The target is a bacterial thioredoxin, a small protein that carries out thiol-disulfide exchange. The site combines a helical stretch rich in positive charge, an adjoining loop with leucines and accessible backbone, and a neighboring strand.

Target sequence: MIELTKENFEQEVHQSKGVTFVDFWSDGCVPCKQLMPDVHAMAERHAGKAKFCSFNIDGARRVAMKEQVLGLPTMLIYIDGERKDSVTGSDLTINQIEEMVKKYI

Starting nanobody (VHH) sequence: QWQLVESGGGLVQAGGSLRLSCTASGFTLEDAMAGWYRQTAGNEREWVAFIEDSDIAEYADSVKGRFTISRDNAKNTVYLQMNSLKPEDTAVYYCAAVPSPEGGNYGYWGQGTPVTVSS

The predicted pose of the binder on its target:
């Protein structure tokens, strides 16, 4: 997965064509870290069908708020750089995440 | 328990002005980042402006120079002053706030206040 920063987010996400997936997480988010192995495995299963990215929001809350990410875990789908779909919640499961991704690939 | 309530929306003629208010209860906006967003029918909600806990403000290009976000900590309220309104500013306007700057974000959305700008 591509590691996003506040410096590369615009280029890697908003200027990208096709399907882009972003996993929003933080160091303090236990559910986020519990999902990570499954999210990485999902990204490998669908490699080449979408651009899979992760974004640690610590020190980058302005970017997260611009993307309307107010809670974690949150996964976003972008199509041609535009926000298209999201799933969020402390009880979020990998099945819900992958079902969202499959709608666009 | 934690709540944001928007007010001040309505119908206004193009070129007119409107001030939206967003009042928090259950937490203080002084320690929060807050923002305004808008949504037209059939489209995704888009960011308009935010104000940091330090009162530094940022605006979307489409509203820069026309809209001003501000905070009144005594009233626990964030405002959006909208000037030189255009028909394309017609949307439901939502307030959002994130009270904690630390990890484990617990942000809140308001219910929205509709704004209609007639030509």

Numbering runs sequentially along each chain and follows no antibody scheme. Every structure and binding verdict here comes from calculation, with no experimental data behind it.

In the starting model, binder M33 in CDR1, W47 in the framework, and F50, E52 and E58 in CDR2 face the target helix that carries R61, R62, M65 and K66. Framework Y37, R45 and W109 gather around target Q68, while framework E44 pairs with target R83. CDR3 meets target R61 and L70. Each mutant is built from, and compared with, the best design so far, called the incumbent.

## Mutant 1: positions 50 and 105

F50->K + N105->W comes out behind the starting design in the prediction. Binder F50 lies against target R62 and K66, and N105 in CDR3 grazes the target loop from L70 to L72. The mutant cannot be placed reliably, so its contacts are unknown. A lysine beside two positive side chains may be repelled, but the bulky tryptophan could also be responsible.

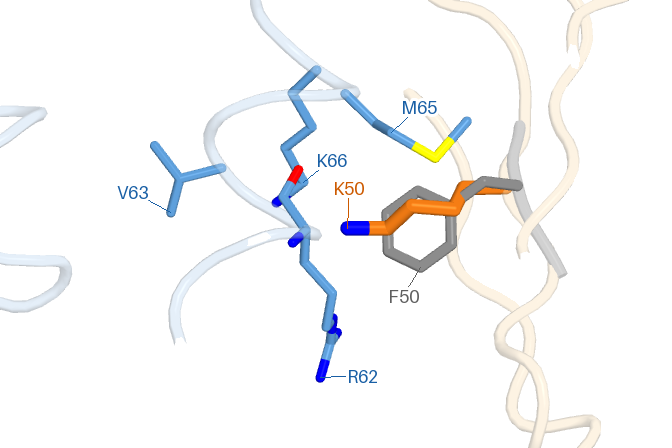
F50->K overlaid on the earlier pose near target R62, M65 and K66, with the old side chain gray, the new one orange and target residues blue. Dashes in these pictures mark polar contacts in a single prediction; the text counts only contacts that most of the models share.

## Mutant 2: positions 33 and 100

M33->K + S100->D ranks lower than the incumbent. Before the change, binder M33 rests on target R61 and M65, and the backbone of binder S100 hydrogen-bonds to that arginine. With no trustworthy model of the new complex, one can only infer that lysine suits neither a positive neighbor nor a hydrophobic one. The aspartate's share is unknown.

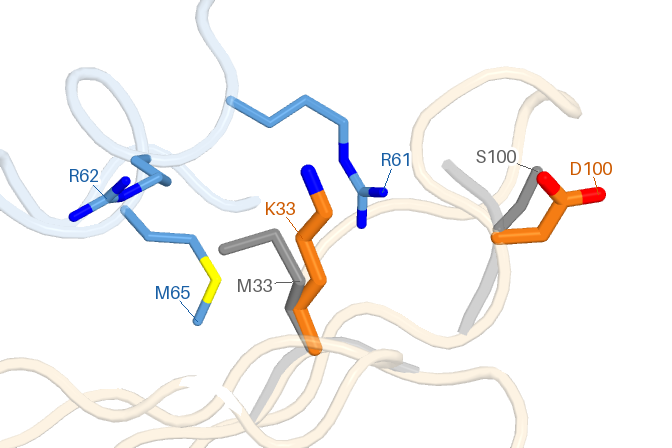
M33->K + S100->D overlaid on the earlier pose, with target R61, R62 and M65.

## Mutant 3: positions 96 and 107

The calculation strongly disfavors A96->L + G107->N. In the incumbent's CDR3, A96 sits at the fringe of target M65 and L70, and G107 shares a backbone hydrogen bond with L70. Both mutations enlarge small residues, so crowding is plausible, although the mutant's placement is too uncertain to show it.

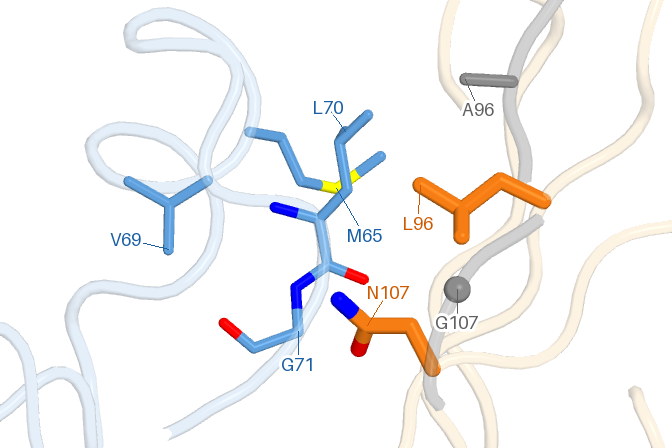
A96->L + G107->N beside target M65, V69, L70 and G71.

## Mutant 4: positions 58 and 106

E58->D + Y106->D is predicted to boost binding, and both mutations carry forward. Binder E58 forms salt bridges with target R62 and K66, whereas the shorter D58 keeps only the one to K66. In CDR3, Y106 brushes target L70, and D106 lightly meets L70, G71 and L72. These contacts do not explain the gain, though added negative charge may suit this basic site.

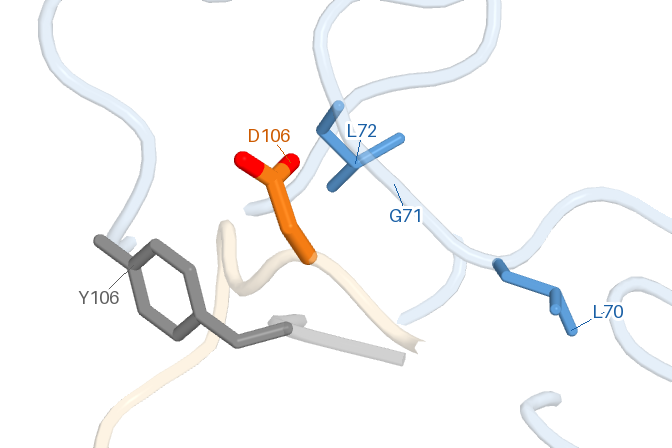
Y106->D beside target L70, G71 and L72.

## Mutant 5: position 100

S100->L ranks about level with the incumbent and is not kept. Binder S100 now only skims target R61, while leucine settles against it, and binder N105 gains a backbone hydrogen bond with target L72. Extra contacts in a model need not add up to a better interface.

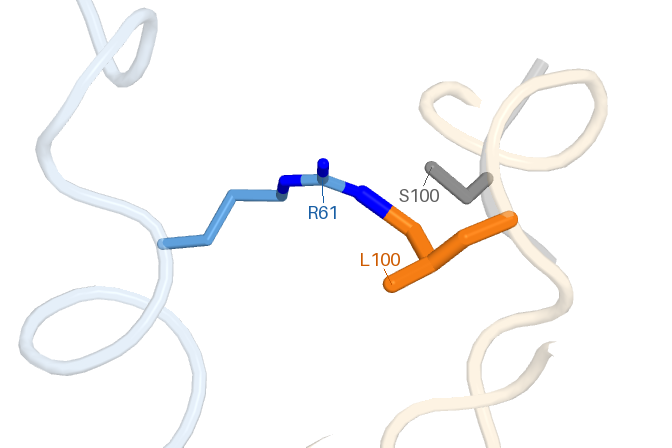
S100->L beside target R61.

## Mutant 6: positions 104 and 107

G104->I + G107->Y falls far behind in the prediction. Binder G104 lies just within reach of target C29 and L72, and isoleucine makes fuller contact with L72. However, Y107 loses the glycine's backbone bond to target L70 and finds no lasting partner, while binder R45 stops packing against target Q68. Removing two glycines may deny CDR3 the shape it needs.

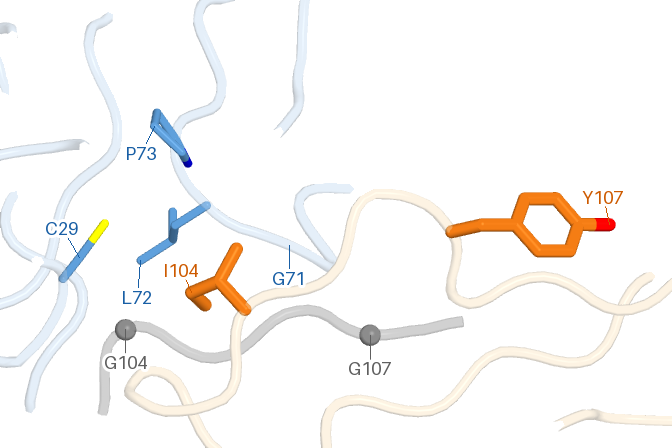
G104->I + G107->Y near target C29, G71, L72 and P73, with the old binder overlaid on the new pose.

## Mutant 7: position 50

F50->S leaves the prediction essentially unchanged, so the incumbent stays. The small serine gives up the ring's contacts with target R62 and K66, while binder P101 gains packing against target R61. Either that compensates, or the aromatic ring contributes less than its central location suggests.

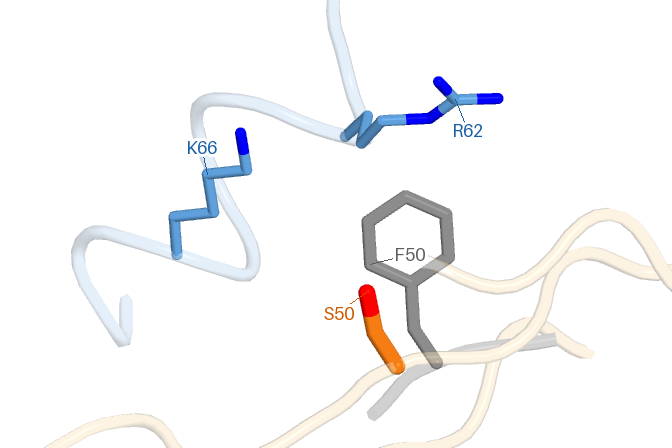
F50->S beside target R62 and K66.

## Mutant 8: position 33

M33->W comes out ahead in the prediction and joins the incumbent. Both side chains contact target R61, R62 and M65, but the broad indole probably covers the methionine and the arginine stems more fully. Elsewhere, binder N105 gains a backbone bond with target L72, and binder E52 loses its packing against R62. As the only mutation, tryptophan earns the credit.

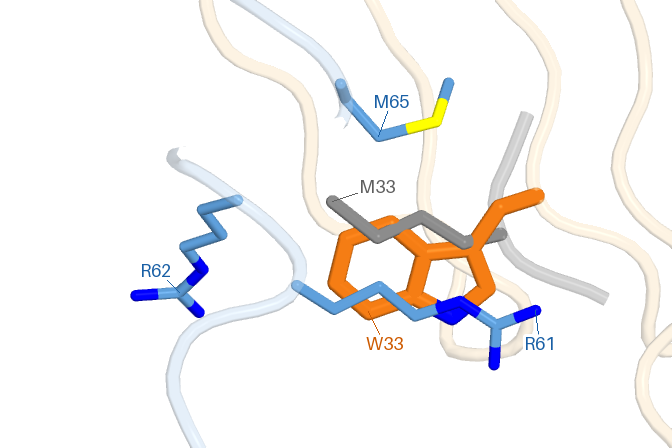
M33->W beside target R61, R62 and M65.

## Mutant 9: positions 56 and 100

I56->P + S100->L is predicted to diminish binding sharply. Position 56 in CDR2 remains marginal to target R62, and L100 loses the serine's faint contact with target R61. Binder D55 and D58 gain salt bridges to R62, and A96 meets target L70, so the contacts do not account for the drop. Since S100->L alone is neutral in an earlier background, suspicion falls on proline constraining the CDR2 backbone.

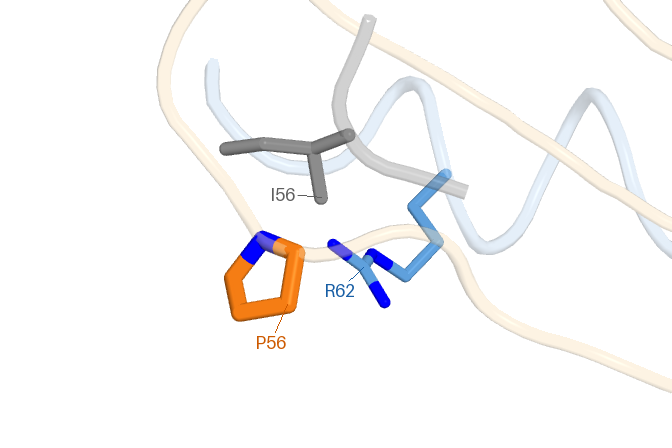
I56->P beside target R62.

## Mutant 10: positions 56 and 102

The calculation favors I56->Y + E102->G, making this the new incumbent. Y56 lies against target R62, which isoleucine hardly reaches. In CDR3, E102 has no consistent partner, but G102 forms a backbone hydrogen bond with target L70. Binder P101 gains packing on target R61 and M65, while the backbone bonds from binder N105 and G107 to the target loop disappear. Glycine seems to let CDR3 grip differently, though neither mutation is tested alone.

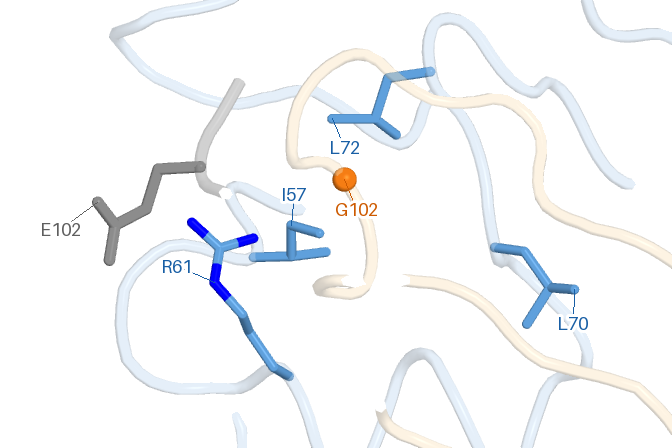
E102->G near target I57, R61, L70 and L72, with the old binder overlaid on the new pose.

## Mutant 11: positions 50 and 108

F50->Q + Y108->T roughly ties with the incumbent in the prediction, and neither mutation is retained. Binder F50 contacts target R62, M65 and K66. Glutamine keeps the M65 contact and hydrogen-bonds to the backbone of the other two. T108 drops the tyrosine's glancing contact with target L70, while binder E44 and E52 gain packing against target R83 and R62, respectively. Position 50 again appears to tolerate a neutral polar residue.

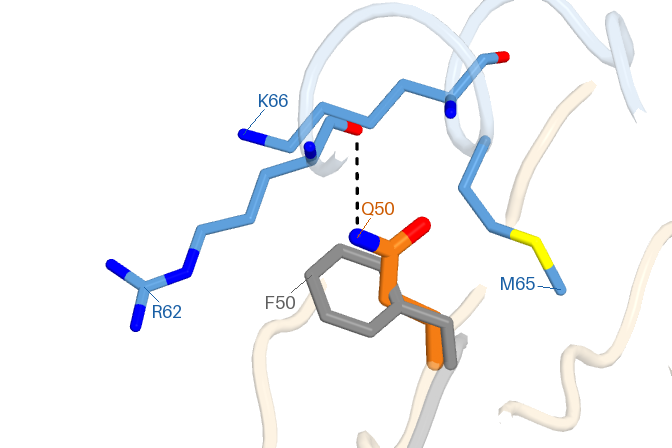
F50->Q beside target R62, M65 and K66.

## Mutant 12: positions 101 and 105

P101->R + N105->L ranks lower. Arginine abandons the proline's contacts with target R61 and M65, perhaps repelled by the basic helix. L105 reaches much further than asparagine, touching target I57 and V69 through L72. Meanwhile, the backbone bond to target L70 shifts from binder G102 back to G107. The added hydrophobic contact apparently fails to repay these changes.

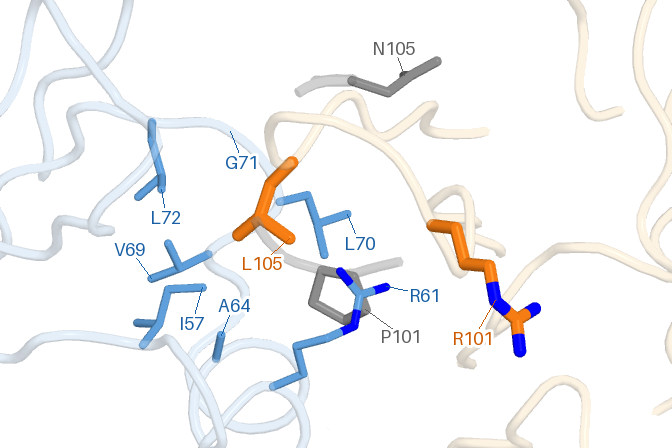
P101->R + N105->L near target I57, R61 and V69 through L72, with the old binder overlaid on the new pose.

## Mutant 13: positions 58 and 98

D58->E + V98->R is disfavored by the calculation. E58 restores a salt bridge to target R62 alongside that to K66. In CDR3, R98 keeps the valine's contact with target L70 and adds a hydrogen bond to its backbone, and binder A96 also meets L70. However, binder G102 loses its bond to L70, and P101 leaves target M65. The long arginine may displace the CDR3 arrangement around it.

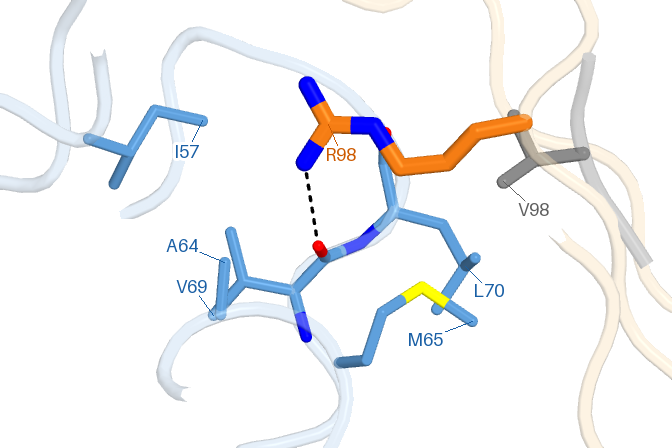
V98->R beside target I57, A64, M65, V69 and L70.

## Mutant 14: positions 35 and 101

G35->V + P101->L ranks far lower. Valine in CDR1 presses on target M65, which glycine scarcely meets, while L101 keeps target R61 but loses M65. Binder V98 gains M65 and G107 bonds to target L70 again. Against that, binder F50 loses target M65 and K66, and R45 loses a hydrogen bond to target Q68. Bulk at position 35 may wedge the helix away, although losing the proline could matter too.

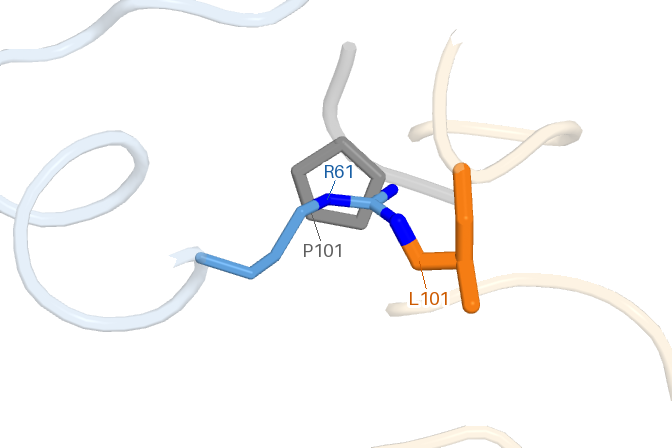
P101->L near target R61, with the old binder overlaid on the new pose.

## Mutant 15: position 107

A large loss of binding is predicted for G107->L. Binder G107 now only brushes target L70. Leucine contacts target Q68 and L70, but the nanobody docks differently. This single mutation shows that the glycine matters to the prediction even without its backbone bond, probably because a side chain here disturbs either the close fit or the CDR3 conformation.

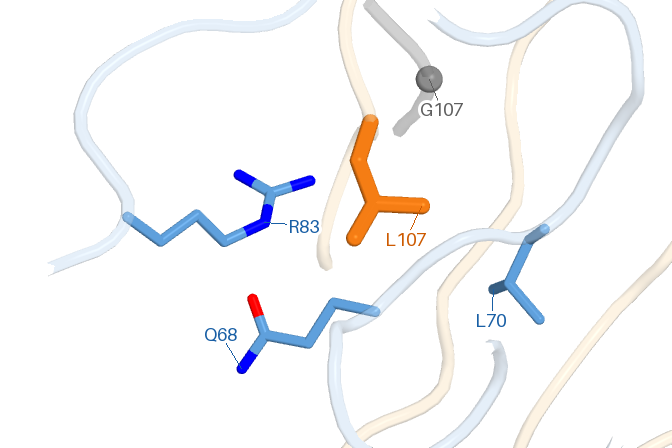
G107->L near target Q68, L70 and R83, with the old binder overlaid on the new pose.

## Mutant 16: positions 33 and 34

W33->D + A34->V comes out far behind in the prediction. D33 forms a salt bridge with target R61 and still touches M65, but lacks the tryptophan's contact with R62. Binder position 34 stays peripheral to M65. Binder E52 gains packing on R62, P101 loses M65, and the bond to target L70 passes from binder G102 to G107. Charge pairing seems a poor substitute for broad coverage, though valine may also disturb CDR1.

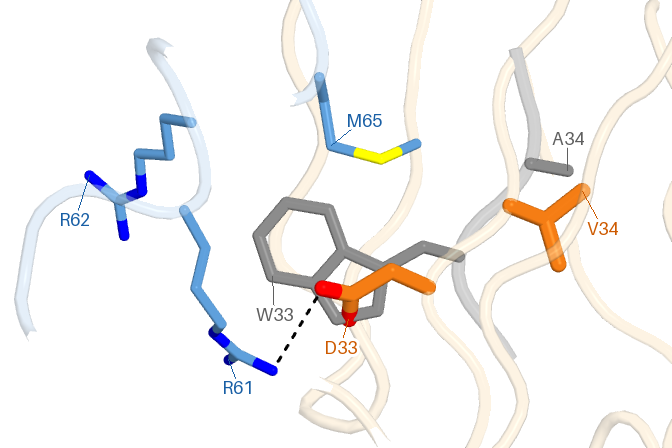
W33->D + A34->V beside target R61, R62 and M65.

## Mutant 17: positions 105 and 106

N105->L + D106->T is predicted to diminish binding. Leucine turns the asparagine's light touch into packing along target L70, G71 and L72, while T106, like aspartate, stays at that loop's edge. As in mutant 12, binder P101's contact with target M65 is lost and G107 replaces G102 as the backbone partner of L70. The recurrence hints that L105 pulls CDR3 into a less favorable arrangement.

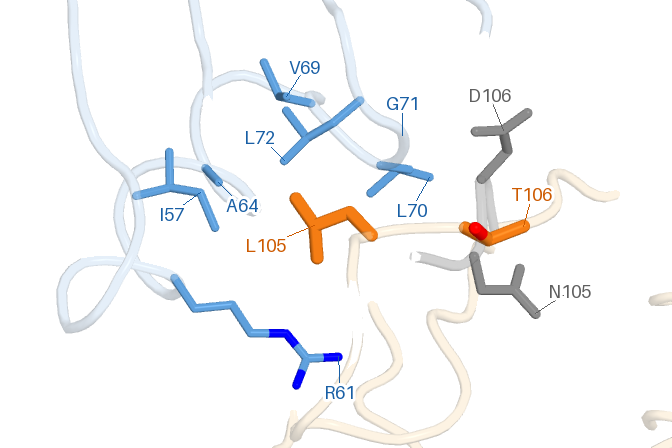
N105->L + D106->T near target I57, R61 and V69 through L72, with the old binder overlaid on the new pose.

## Mutant 18: positions 35 and 107

G35->W + G107->S is heavily disfavored by the calculation. The two binder glycines sit lightly by target M65 and L70, respectively, but the mutant docks on another surface. W35 hydrogen-bonds to the backbone of target K33 and contacts target M36 and P37. S107 touches P37 and bonds to the backbone of target P37 and A41. The original fit probably has no room for these side chains.

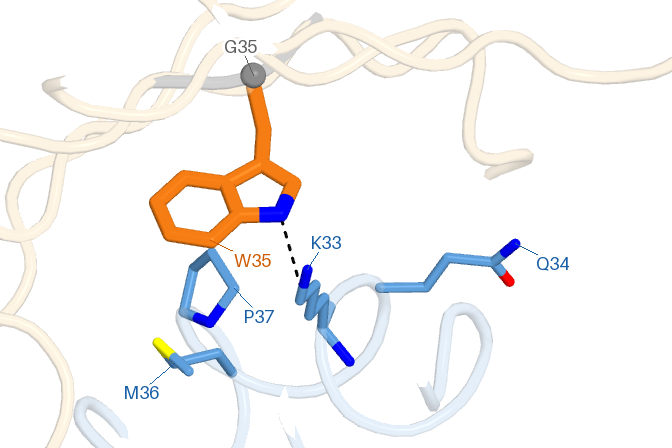
G35->W near target K33, Q34, M36 and P37, with the old binder overlaid on the new pose.

## What this target wants

The best design overall is mutant 10, which carries M33->W + I56->Y + E58->D + E102->G + Y106->D. It ranks far higher than the start, and its interface is predicted with confidence.

Final sequence: QWQLVESGGGLVQAGGSLRLSCTASGFTLEDAWAGWYRQTAGNEREWVAFIEDSDYADYADSVKGRFTISRDNAKNTVYLQMNSLKPEDTAVYYCAAVPSPGGGNDGYWGQGTPVTVSS

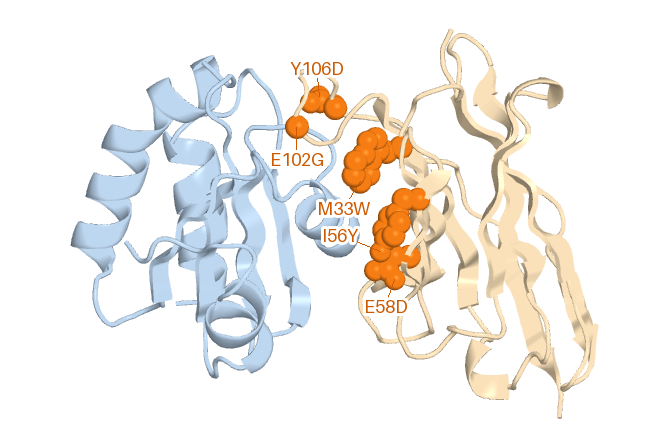
The final complex, with the target pale blue, the binder pale orange and side chains that differ from the start as orange spheres.

Along the target helix, the predictions favor broad packing bordered by acidic residues. Tryptophan at binder position 33, covering target R61, R62 and M65, has the clearest support. Binder P101 and Y56 extend that surface, while E52 and D58 pair with target R62 and K66. Position 50 accepts phenylalanine, serine or glutamine. The framework, never varied here, supplies Y37, R45 and W109 around target Q68, W47 against target K66, and E44 against target K84.

At the target loop, the predictions favor hydrophobic contact with L70 from binder V98 and W109, a backbone hydrogen bond from G102, and glycine at 107. The support for binder Y56, D58, G102 and D106 comes only from paired mutations.

The calculations argue most firmly against adding a side chain at binder position 107. Paired mutations also caution against bulk at 35, charge at 33, lysine at 50, proline at 56, arginine at 98, leucine at 105 and replacing P101. New contacts tend to be disfavored when they come at the cost of the close fit around target M65 and L70.